The binder, an antibody Fv, covers a mostly helical patch of a stress-response A/B barrel domain-containing protein, along with neighboring loops and a stretch of strand. The surface mixes exposed prolines and aromatic rings with charged side chains.

Target sequence: MIRHTVLFKFKPDFPAADRAAWIQGLNRMEGNIPGLLSLTHGPDVLRQDRSFDYAIVADFNAVEDIDVYNFHPLHEPLKKYSFPNSEQIVAVDFTL

Starting design: VH: QVQLVQSGAEVKKPGSSVKVSCKASGGTSSNYFFHWVRQAPGQGLEWMGEIYLNLGWTDYNQRFKGRVTITADESTSTAYMELSSLRSEDTAVYYCARDDFETPGTIFDIWGQGTLVTVSS VL: DIVMTQTPLSLSVTPGQPASISCRSSQSVELYNGLTYLHWYLQKPGQSPQLLIYEASNRASGVPDRFSGSGSGTDFTLKISRVEAEDVGVYYCMQALYRPPTFGQGTKLEIK

Modelled complex:
């Protein structure tokens, strides 16, 4: 199993309506993408100087399933919400 | 008014590589996906891949996987496409195109003028 | 890959007459959000492609109102109500939901 972990640092002016649409899209992916075993996401709760703003944690059967996820029609439109509204996006993919 | 200006035509031998540039000018936003689309003579259009300039996110058509590399220089608003192991079938006009964030999904609202790459022995 | 099939592949039209181009996708290009990820481009002779219609039915900026798009699911149509000489070129539909984005084969429009 592979755990896909993504952390977002948002721009200050990320519109609330766009963020809500992005979150709706994240929720739509759970249970609807081949090889995606689980998807959890949420905002940071500690708000420390080193904190990013939001995380996505997704588990996959195999590393090949990450490409299926990344290229899936449920995932594709979400890039237009997150990419222009993020200062930084970082990821780690590791074996469980 | 944004324009995409591409590097000039190139003639290459089989087995070599080509690197085509695409500079966005007349605007200030880096909030674009830059896309590369090619058109062989007398043929249709074929998407090659994309890059989001600020984050370095890339995505490639599997048909070109291992041969295409898309990069960018955010400071100059320039995207680059490098195609390696060239074959005669790679003779085509190579377009860059802009995908803004006002319209959902992949869309090409502005296109470069195209760069003819000719692969011949 | 999603296959986009255009008909006809070539069209010869008397000026002032209507033209109609069909595009069919191998899978639905509509998403749960109500949006249709189907776009039309025109490539005039010797030029780069240009966006004509986006999301099946919306005209891009500067596109004359004689162009209209319609359709849903897998079946889409581009119509030109009165063809003019400047409308000559190759028309492409493109789906933008599935990766890779894919184009139809093109429809060449000529003036009789």

All structures and effects on binding are a prediction model's presumably reasonable guesses, not measurements. HC and LC mark the binder's heavy and light chains, and numbering is sequential along each chain. Each mutant is made from the best design so far, the incumbent.

## Mutant 1: HC Tyr52Phe

HC Tyr52, in CDR-H2, rests against target Phe83 and hydrogen-bonds to its backbone. Grafting Tyr52Phe onto the starting design improves its predicted grip, and the mutation is kept. The ring now meets target Phe83 and Pro84, while HC Asn31 and Trp57 gain hydrogen bonds to the target backbone. Shedding the hydroxyl may let the loops settle more closely.

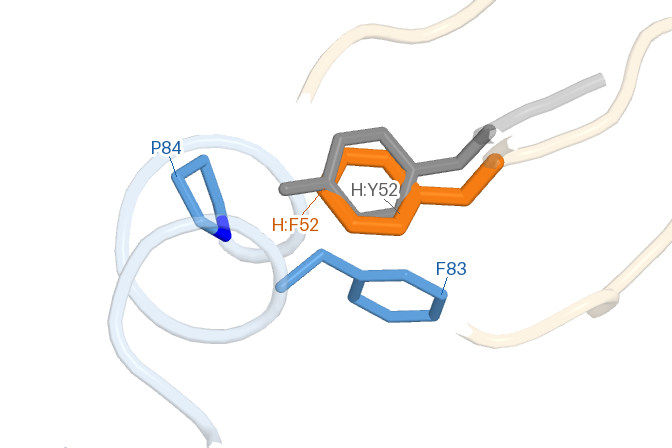
HC Tyr52Phe, with the old side chain gray, the new one orange, and target Phe83 and Pro84 blue. Only one of the repeated predictions is pictured each time, with dashes for its possible hydrogen bonds; the text goes by what most predictions agree on, which may be fewer bonds.

## Mutant 2: HC Phe33Leu, LC Arg99Tyr

HC Phe33, in CDR-H1, touches target Lys79 and Phe83; LC Arg99, in CDR-L3, touches target Phe71 and forms a salt bridge with Glu76. What this pair does to predicted binding is reduce it sharply. No reliable pose emerges, so the lost ring and the lost charge both remain suspects.

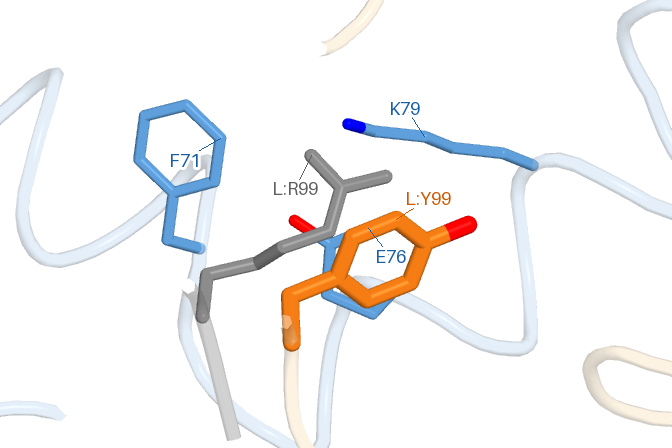
LC Arg99Tyr with target Phe71, Glu76 and Lys79.

## Mutant 3: HC Asn31Arg, HC Asp100Tyr

HC Asn31, in CDR-H1, hydrogen-bonds to target Lys11 and the Pro84 backbone; HC Asp100, in CDR-H3, bonds to target Lys80 through its own backbone. The mutant shows better predicted binding and becomes the incumbent. HC Arg31 adds a salt bridge to target Asp13 and a hydrogen bond to Asn85, despite the nearby positive Lys11, while HC Tyr100 keeps the backbone bond. Arginine's reach is a plausible cause, but neither mutation is tested alone.

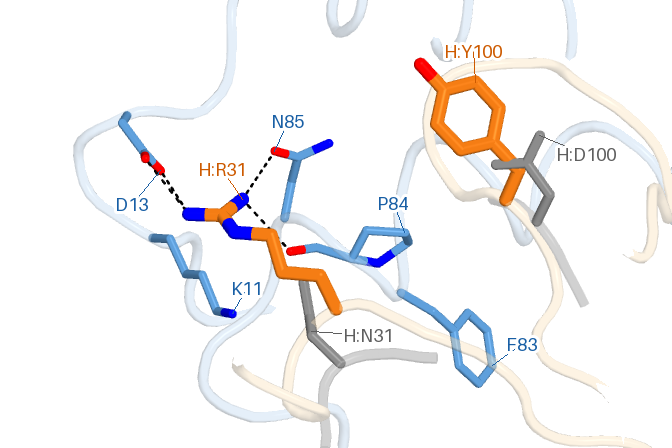
HC Asn31Arg and Asp100Tyr with target Lys11, Asp13, Pro84 and Asn85.

## Mutant 4: HC Arg31Phe

HC Arg31 engages target Asp13, Pro84 and Asn85. The model says Arg31Phe greatly weakens the interface. Phenylalanine finds no lasting contact, probably because its ring cannot replace arginine's polar bonds.

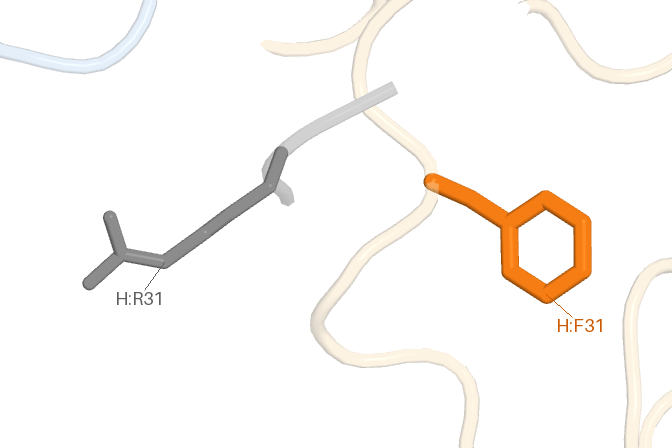
HC Arg31Phe, with the old binder laid onto the new pose.

## Mutant 5: HC Asp59Val, LC Ala96Arg

HC Asp59, in CDR-H2, lies against target Phe71, and LC Ala96, in CDR-L3, grazes target Glu76. Applied together, the mutations are predicted to yield a far looser binder. The model cannot place it with confidence. Arginine may be too large for alanine's space, or valine may remove a useful charge.

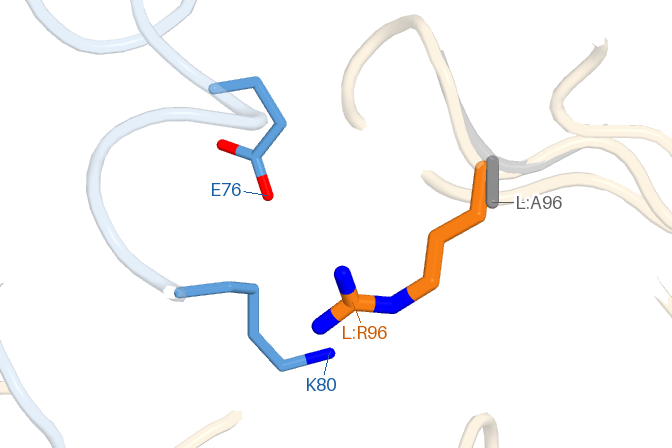
LC Ala96Arg laid onto the earlier pose, with target Glu76 and Lys80.

## Mutant 6: HC Arg31Tyr, HC Trp57Tyr

HC Arg31 pairs with target Asp13, while HC Trp57, in CDR-H2, covers target Asn70, Lys79 and Phe83. Grafting both tyrosines onto the incumbent loosens its predicted grip. HC Tyr57 retains target Lys79 and Phe83 and hydrogen-bonds to the lysine, but HC Tyr31 only leans on target Lys11. The missing salt bridge likely contributes, as with phenylalanine.

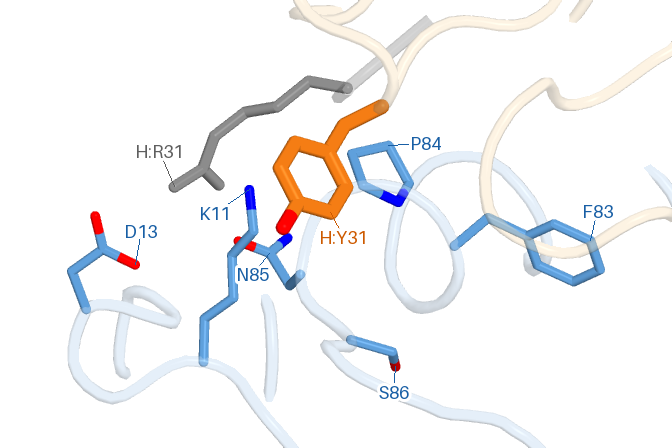
HC Arg31Tyr with target Lys11, Asp13, Pro84 and Asn85.

## Mutant 7: HC Thr106Asp, LC Leu97Val

HC Thr106, in CDR-H3, brushes target Glu76 and Lys80; LC Leu97, in CDR-L3, sits on target Pro73. The effect on computed binding is a large reduction, with no trustworthy pose. Aspartate might repel target Glu76, and valine might fall short of the proline.

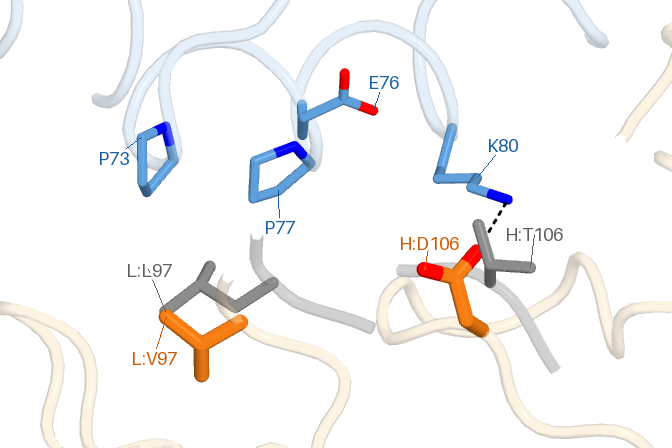
LC Leu97Val and HC Thr106Asp with target Pro73, Glu76, Pro77 and Lys80.

## Mutant 8: LC Tyr32Val, LC Tyr98Arg

LC Tyr32, in CDR-L1, contacts target Arg28 and Leu74, and LC Tyr98, in CDR-L3, contacts target Pro73. The mutant shows much poorer predicted binding. Its placement is uncertain, but removing both rings plausibly strips away much of the light chain's packing surface.

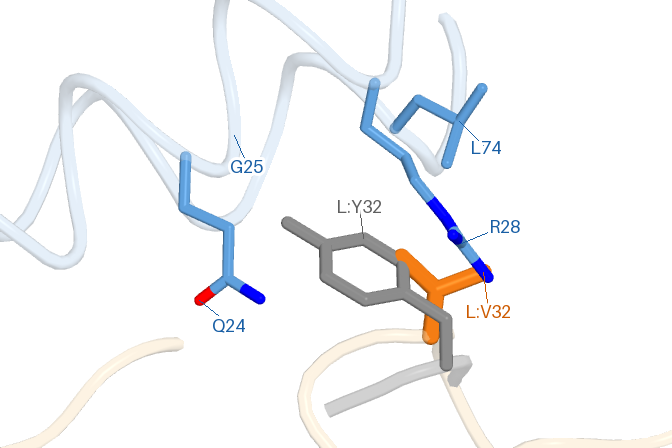
LC Tyr32Val laid onto the earlier pose, with target Gln24, Gly25, Arg28 and Leu74.

## Mutant 9: HC Trp57Gln, LC Ala96Arg

HC Trp57 spans target Asn70, Lys79 and Phe83, whereas LC Ala96 just reaches target Glu76. The model says these mutations severely weaken the interface, and it settles on no pose. Both mutants carrying LC Ala96Arg fare badly, which suggests crowding, although losing tryptophan's broad face could also be responsible.

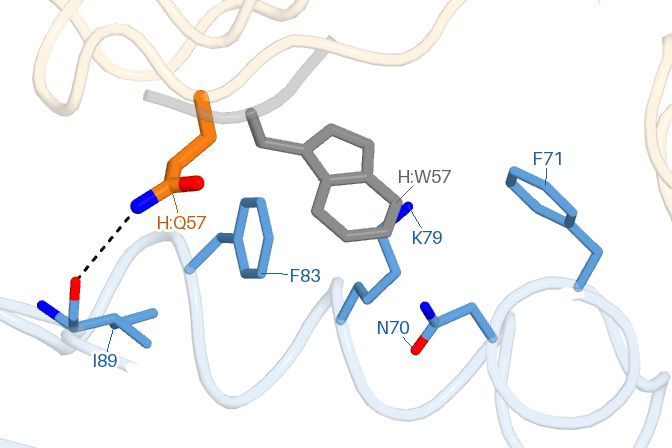
HC Trp57Gln with target Asn70, Lys79, Phe83 and Ile89.

## Mutant 10: HC Leu55Phe, HC Gly105Ser

HC Leu55, in CDR-H2, touches target Phe83, Gln88 and Ile89; the backbone of HC Gly105, in CDR-H3, hydrogen-bonds to target Lys80. Together the mutations yield a binder predicted to be tighter, and both carry forward. HC Phe55 lies along target Ser86, Glu87 and Ile89, and HC Ser105 preserves the backbone bond, though HC Arg31 loses hydrogen bonds. The larger ring may cover the strand better, or serine may steady its loop.

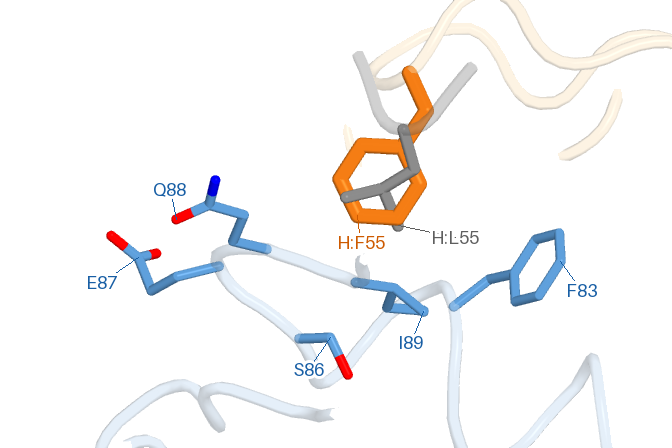
HC Leu55Phe with target Phe83 and Ser86 through Ile89.

## Mutant 11: HC Pro104Leu

HC Pro104, in CDR-H3, nestles against target Pro77 and Tyr81. Grafting leucine here loosens the incumbent's modelled grip. Only the target Tyr81 contact survives at this position; proline's compact, rigid ring probably shapes the loop to fit the helix.

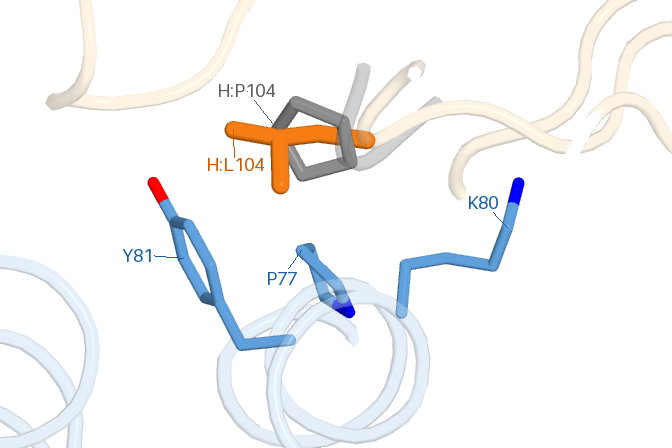
HC Pro104Leu with target Pro77, Lys80 and Tyr81.

## Mutant 12: LC Tyr32Phe, LC Tyr37Phe

In CDR-L1, LC Tyr32 meets target Gln24, Arg28 and Leu74, and LC Tyr37 meets target Pro77. What removing both hydroxyls does to predicted binding is reduce it greatly. Both rings remain engaged, with LC Phe32 trading target Gln24 for Gly25, so the contacts do not explain so large a loss.

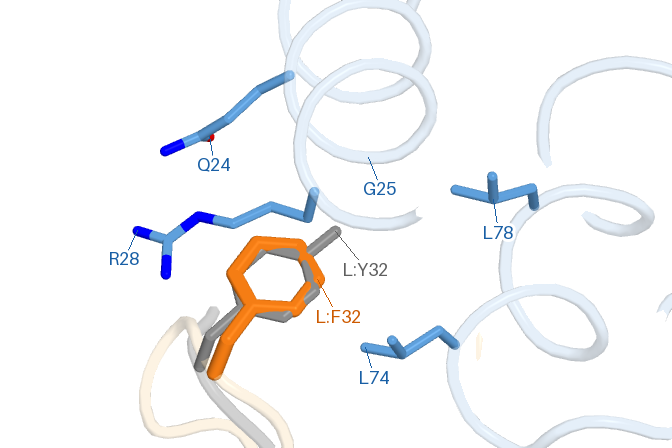
LC Tyr32Phe with target Gln24, Gly25, Arg28 and Leu74.

## Mutant 13: HC Phe101Met

HC Phe101, in CDR-H3, lightly touches target Pro84. The Phe101Met mutant shows better computed binding and takes over as incumbent. Methionine fits against target Lys80 and Pro84, and HC Asp99 gains packing against that lysine. A flexible chain presumably settles where a stiff ring cannot.

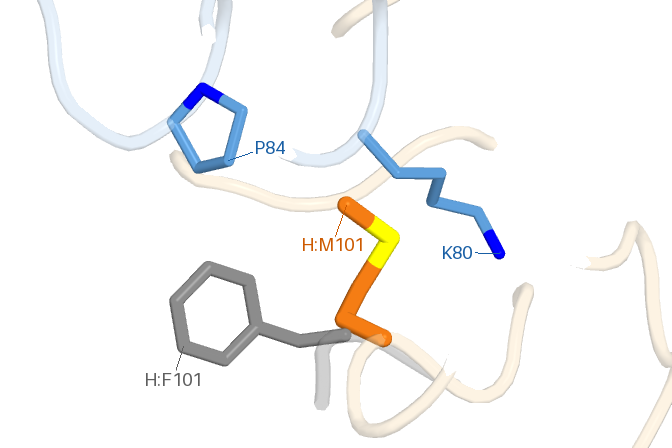
HC Phe101Met with target Lys80 and Pro84.

## Mutant 14: HC Pro104Leu, HC Ile107Val

HC Pro104 touches target Pro77 and Tyr81; HC Ile107, also in CDR-H3, has no consistent target contact. The model says the pair weakens the interface. Leucine again loses target Pro77, and valine stays out of contact. The proline replacement, unfavorable alone, is the likelier cause.

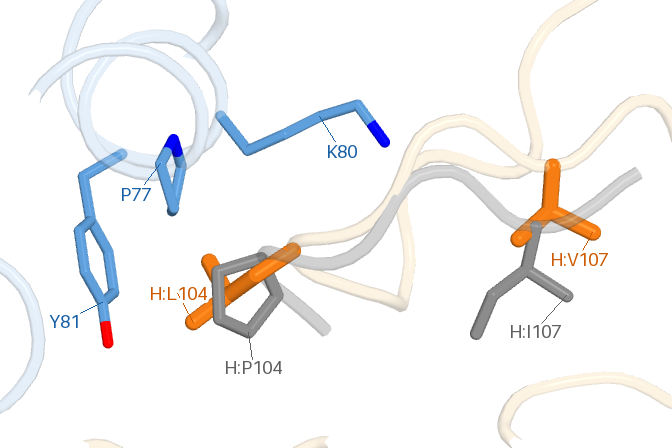
HC Pro104Leu and Ile107Val with target Pro77, Lys80 and Tyr81.

## Mutant 15: HC Pro104Leu

HC Pro104, still against target Pro77 and Tyr81, is now replaced alone with HC Met101 present. The mutation yields a binder expected to be looser. Leucine touches only target Tyr81, and HC Phe33, Asp99 and Tyr100 lose interactions with target Lys80, suggesting that the disturbance spreads to neighbors.

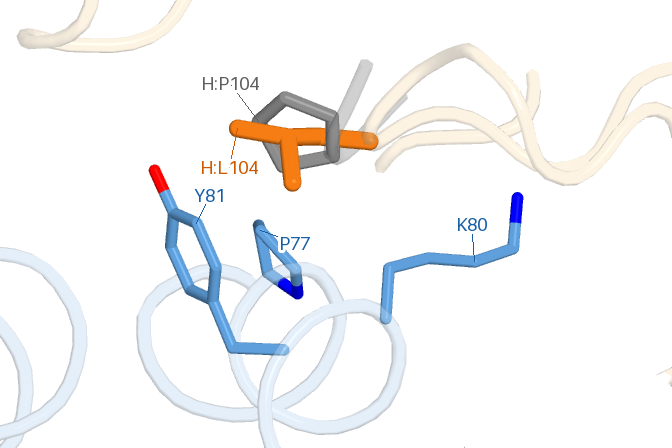
HC Pro104Leu beside target Pro77, Lys80 and Tyr81.

## Mutant 16: HC Phe55Leu, LC Tyr37Phe

HC Phe55 now covers target Phe83, Ser86 and Ile89, and LC Tyr37 rests on target Pro77. Grafting both mutations onto the incumbent greatly loosens its predicted grip. Leucine gives up target Ser86, and LC Phe37 only skims the proline. Thinner packing at either site may matter; LC Tyr37Phe also features in the large loss of mutant 12, but is not isolated.

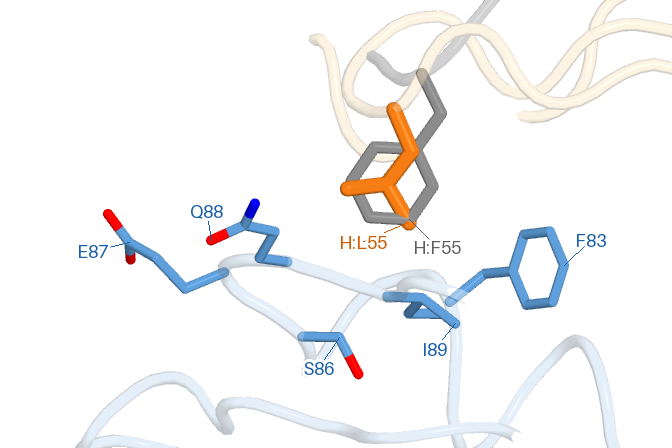
HC Phe55Leu with target Phe83 and Ser86 through Ile89.

## Mutant 17: HC Pro104Leu, LC Leu31Phe

HC Pro104 contacts target Pro77 and Tyr81, while LC Leu31, in CDR-L1, grazes target Pro73, Leu74 and Pro77. Relative to the incumbent, the pair reduces predicted binding. LC Phe31 packs more fully against those same residues, and HC Leu104 this time retains target Pro77. Loop shape may therefore matter more than that particular contact.

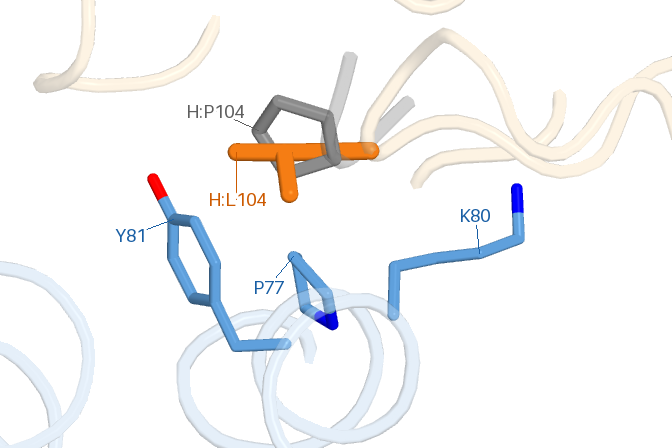
HC Pro104Leu near target Pro77, Lys80 and Tyr81.

## Mutant 18: HC Ile107Val, LC Leu31Phe

HC Ile107 makes no lasting target contact, and LC Leu31 sits at the fringe of target Pro73, Leu74 and Pro77. The mutant shows poorer modelled binding. Phenylalanine presses on target Pro73 and Leu74 and valine brushes Lys80, but HC Asp99 and LC Tyr32 lose some packing. The new contacts may come at their neighbors' expense.

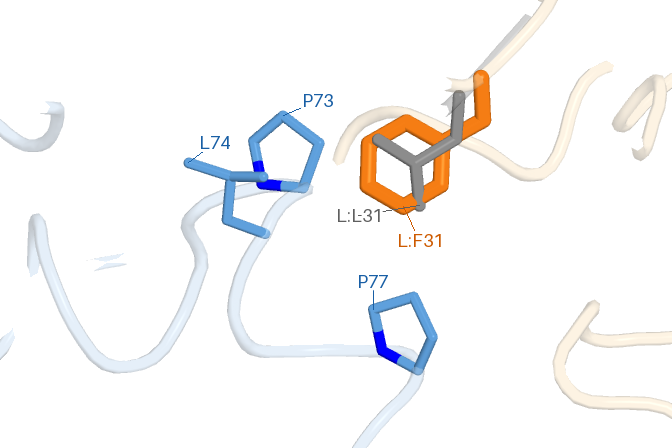
LC Leu31Phe with target Pro73, Leu74 and Pro77.

## The best design and its lessons

The best design is mutant 13, predicted to bind far better than the start, with a confidently modelled interface. It carries HC Asn31Arg, Tyr52Phe, Leu55Phe, Asp100Tyr, Phe101Met and Gly105Ser, with the light chain unchanged.

Final design: VH: QVQLVQSGAEVKKPGSSVKVSCKASGGTSSRYFFHWVRQAPGQGLEWMGEIFLNFGWTDYNQRFKGRVTITADESTSTAYMELSSLRSEDTAVYYCARDYMETPSTIFDIWGQGTLVTVSS VL: DIVMTQTPLSLSVTPGQPASISCRSSQSVELYNGLTYLHWYLQKPGQSPQLLIYEASNRASGVPDRFSGSGSGTDFTLKISRVEAEDVGVYYCMQALYRPPTFGQGTKLEIK

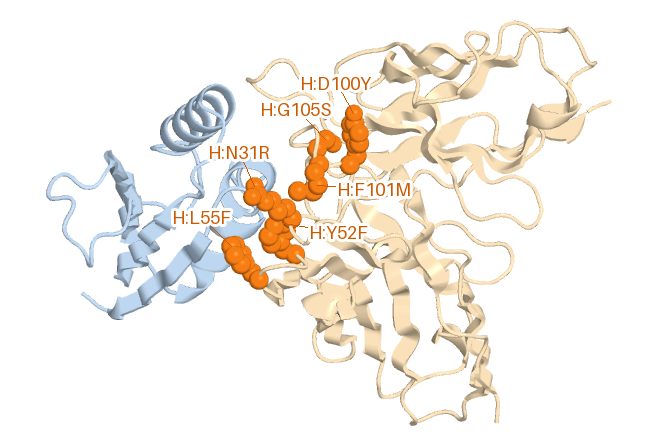
The final complex, with the target pale blue, the binder pale orange, and side chains that differ from the start as orange spheres.

The predictions favor nonpolar cover over target Phe83, Pro84 and Ile89, supplied by aromatic rings at HC 33, 52, 55 and 57 and a flexible methionine at HC 101. They also favor complementary charges: HC Arg31 for target Asp13, HC Glu50 and Asp59 for target Lys79, LC Arg99 for target Glu76, and HC Asp99 for target Lys80. That lysine also bonds to the CDR-H3 backbone, whose shape HC Pro104 probably supports.

The clearest things to avoid are phenylalanine at HC 31 and leucine at HC 104, each unfavorable alone. On the less certain evidence of paired mutations, the predictions favor keeping tyrosines at LC 32, 37 and 98, leucines at LC 31 and 97, a small residue at LC 96, and no negative charge at HC 106.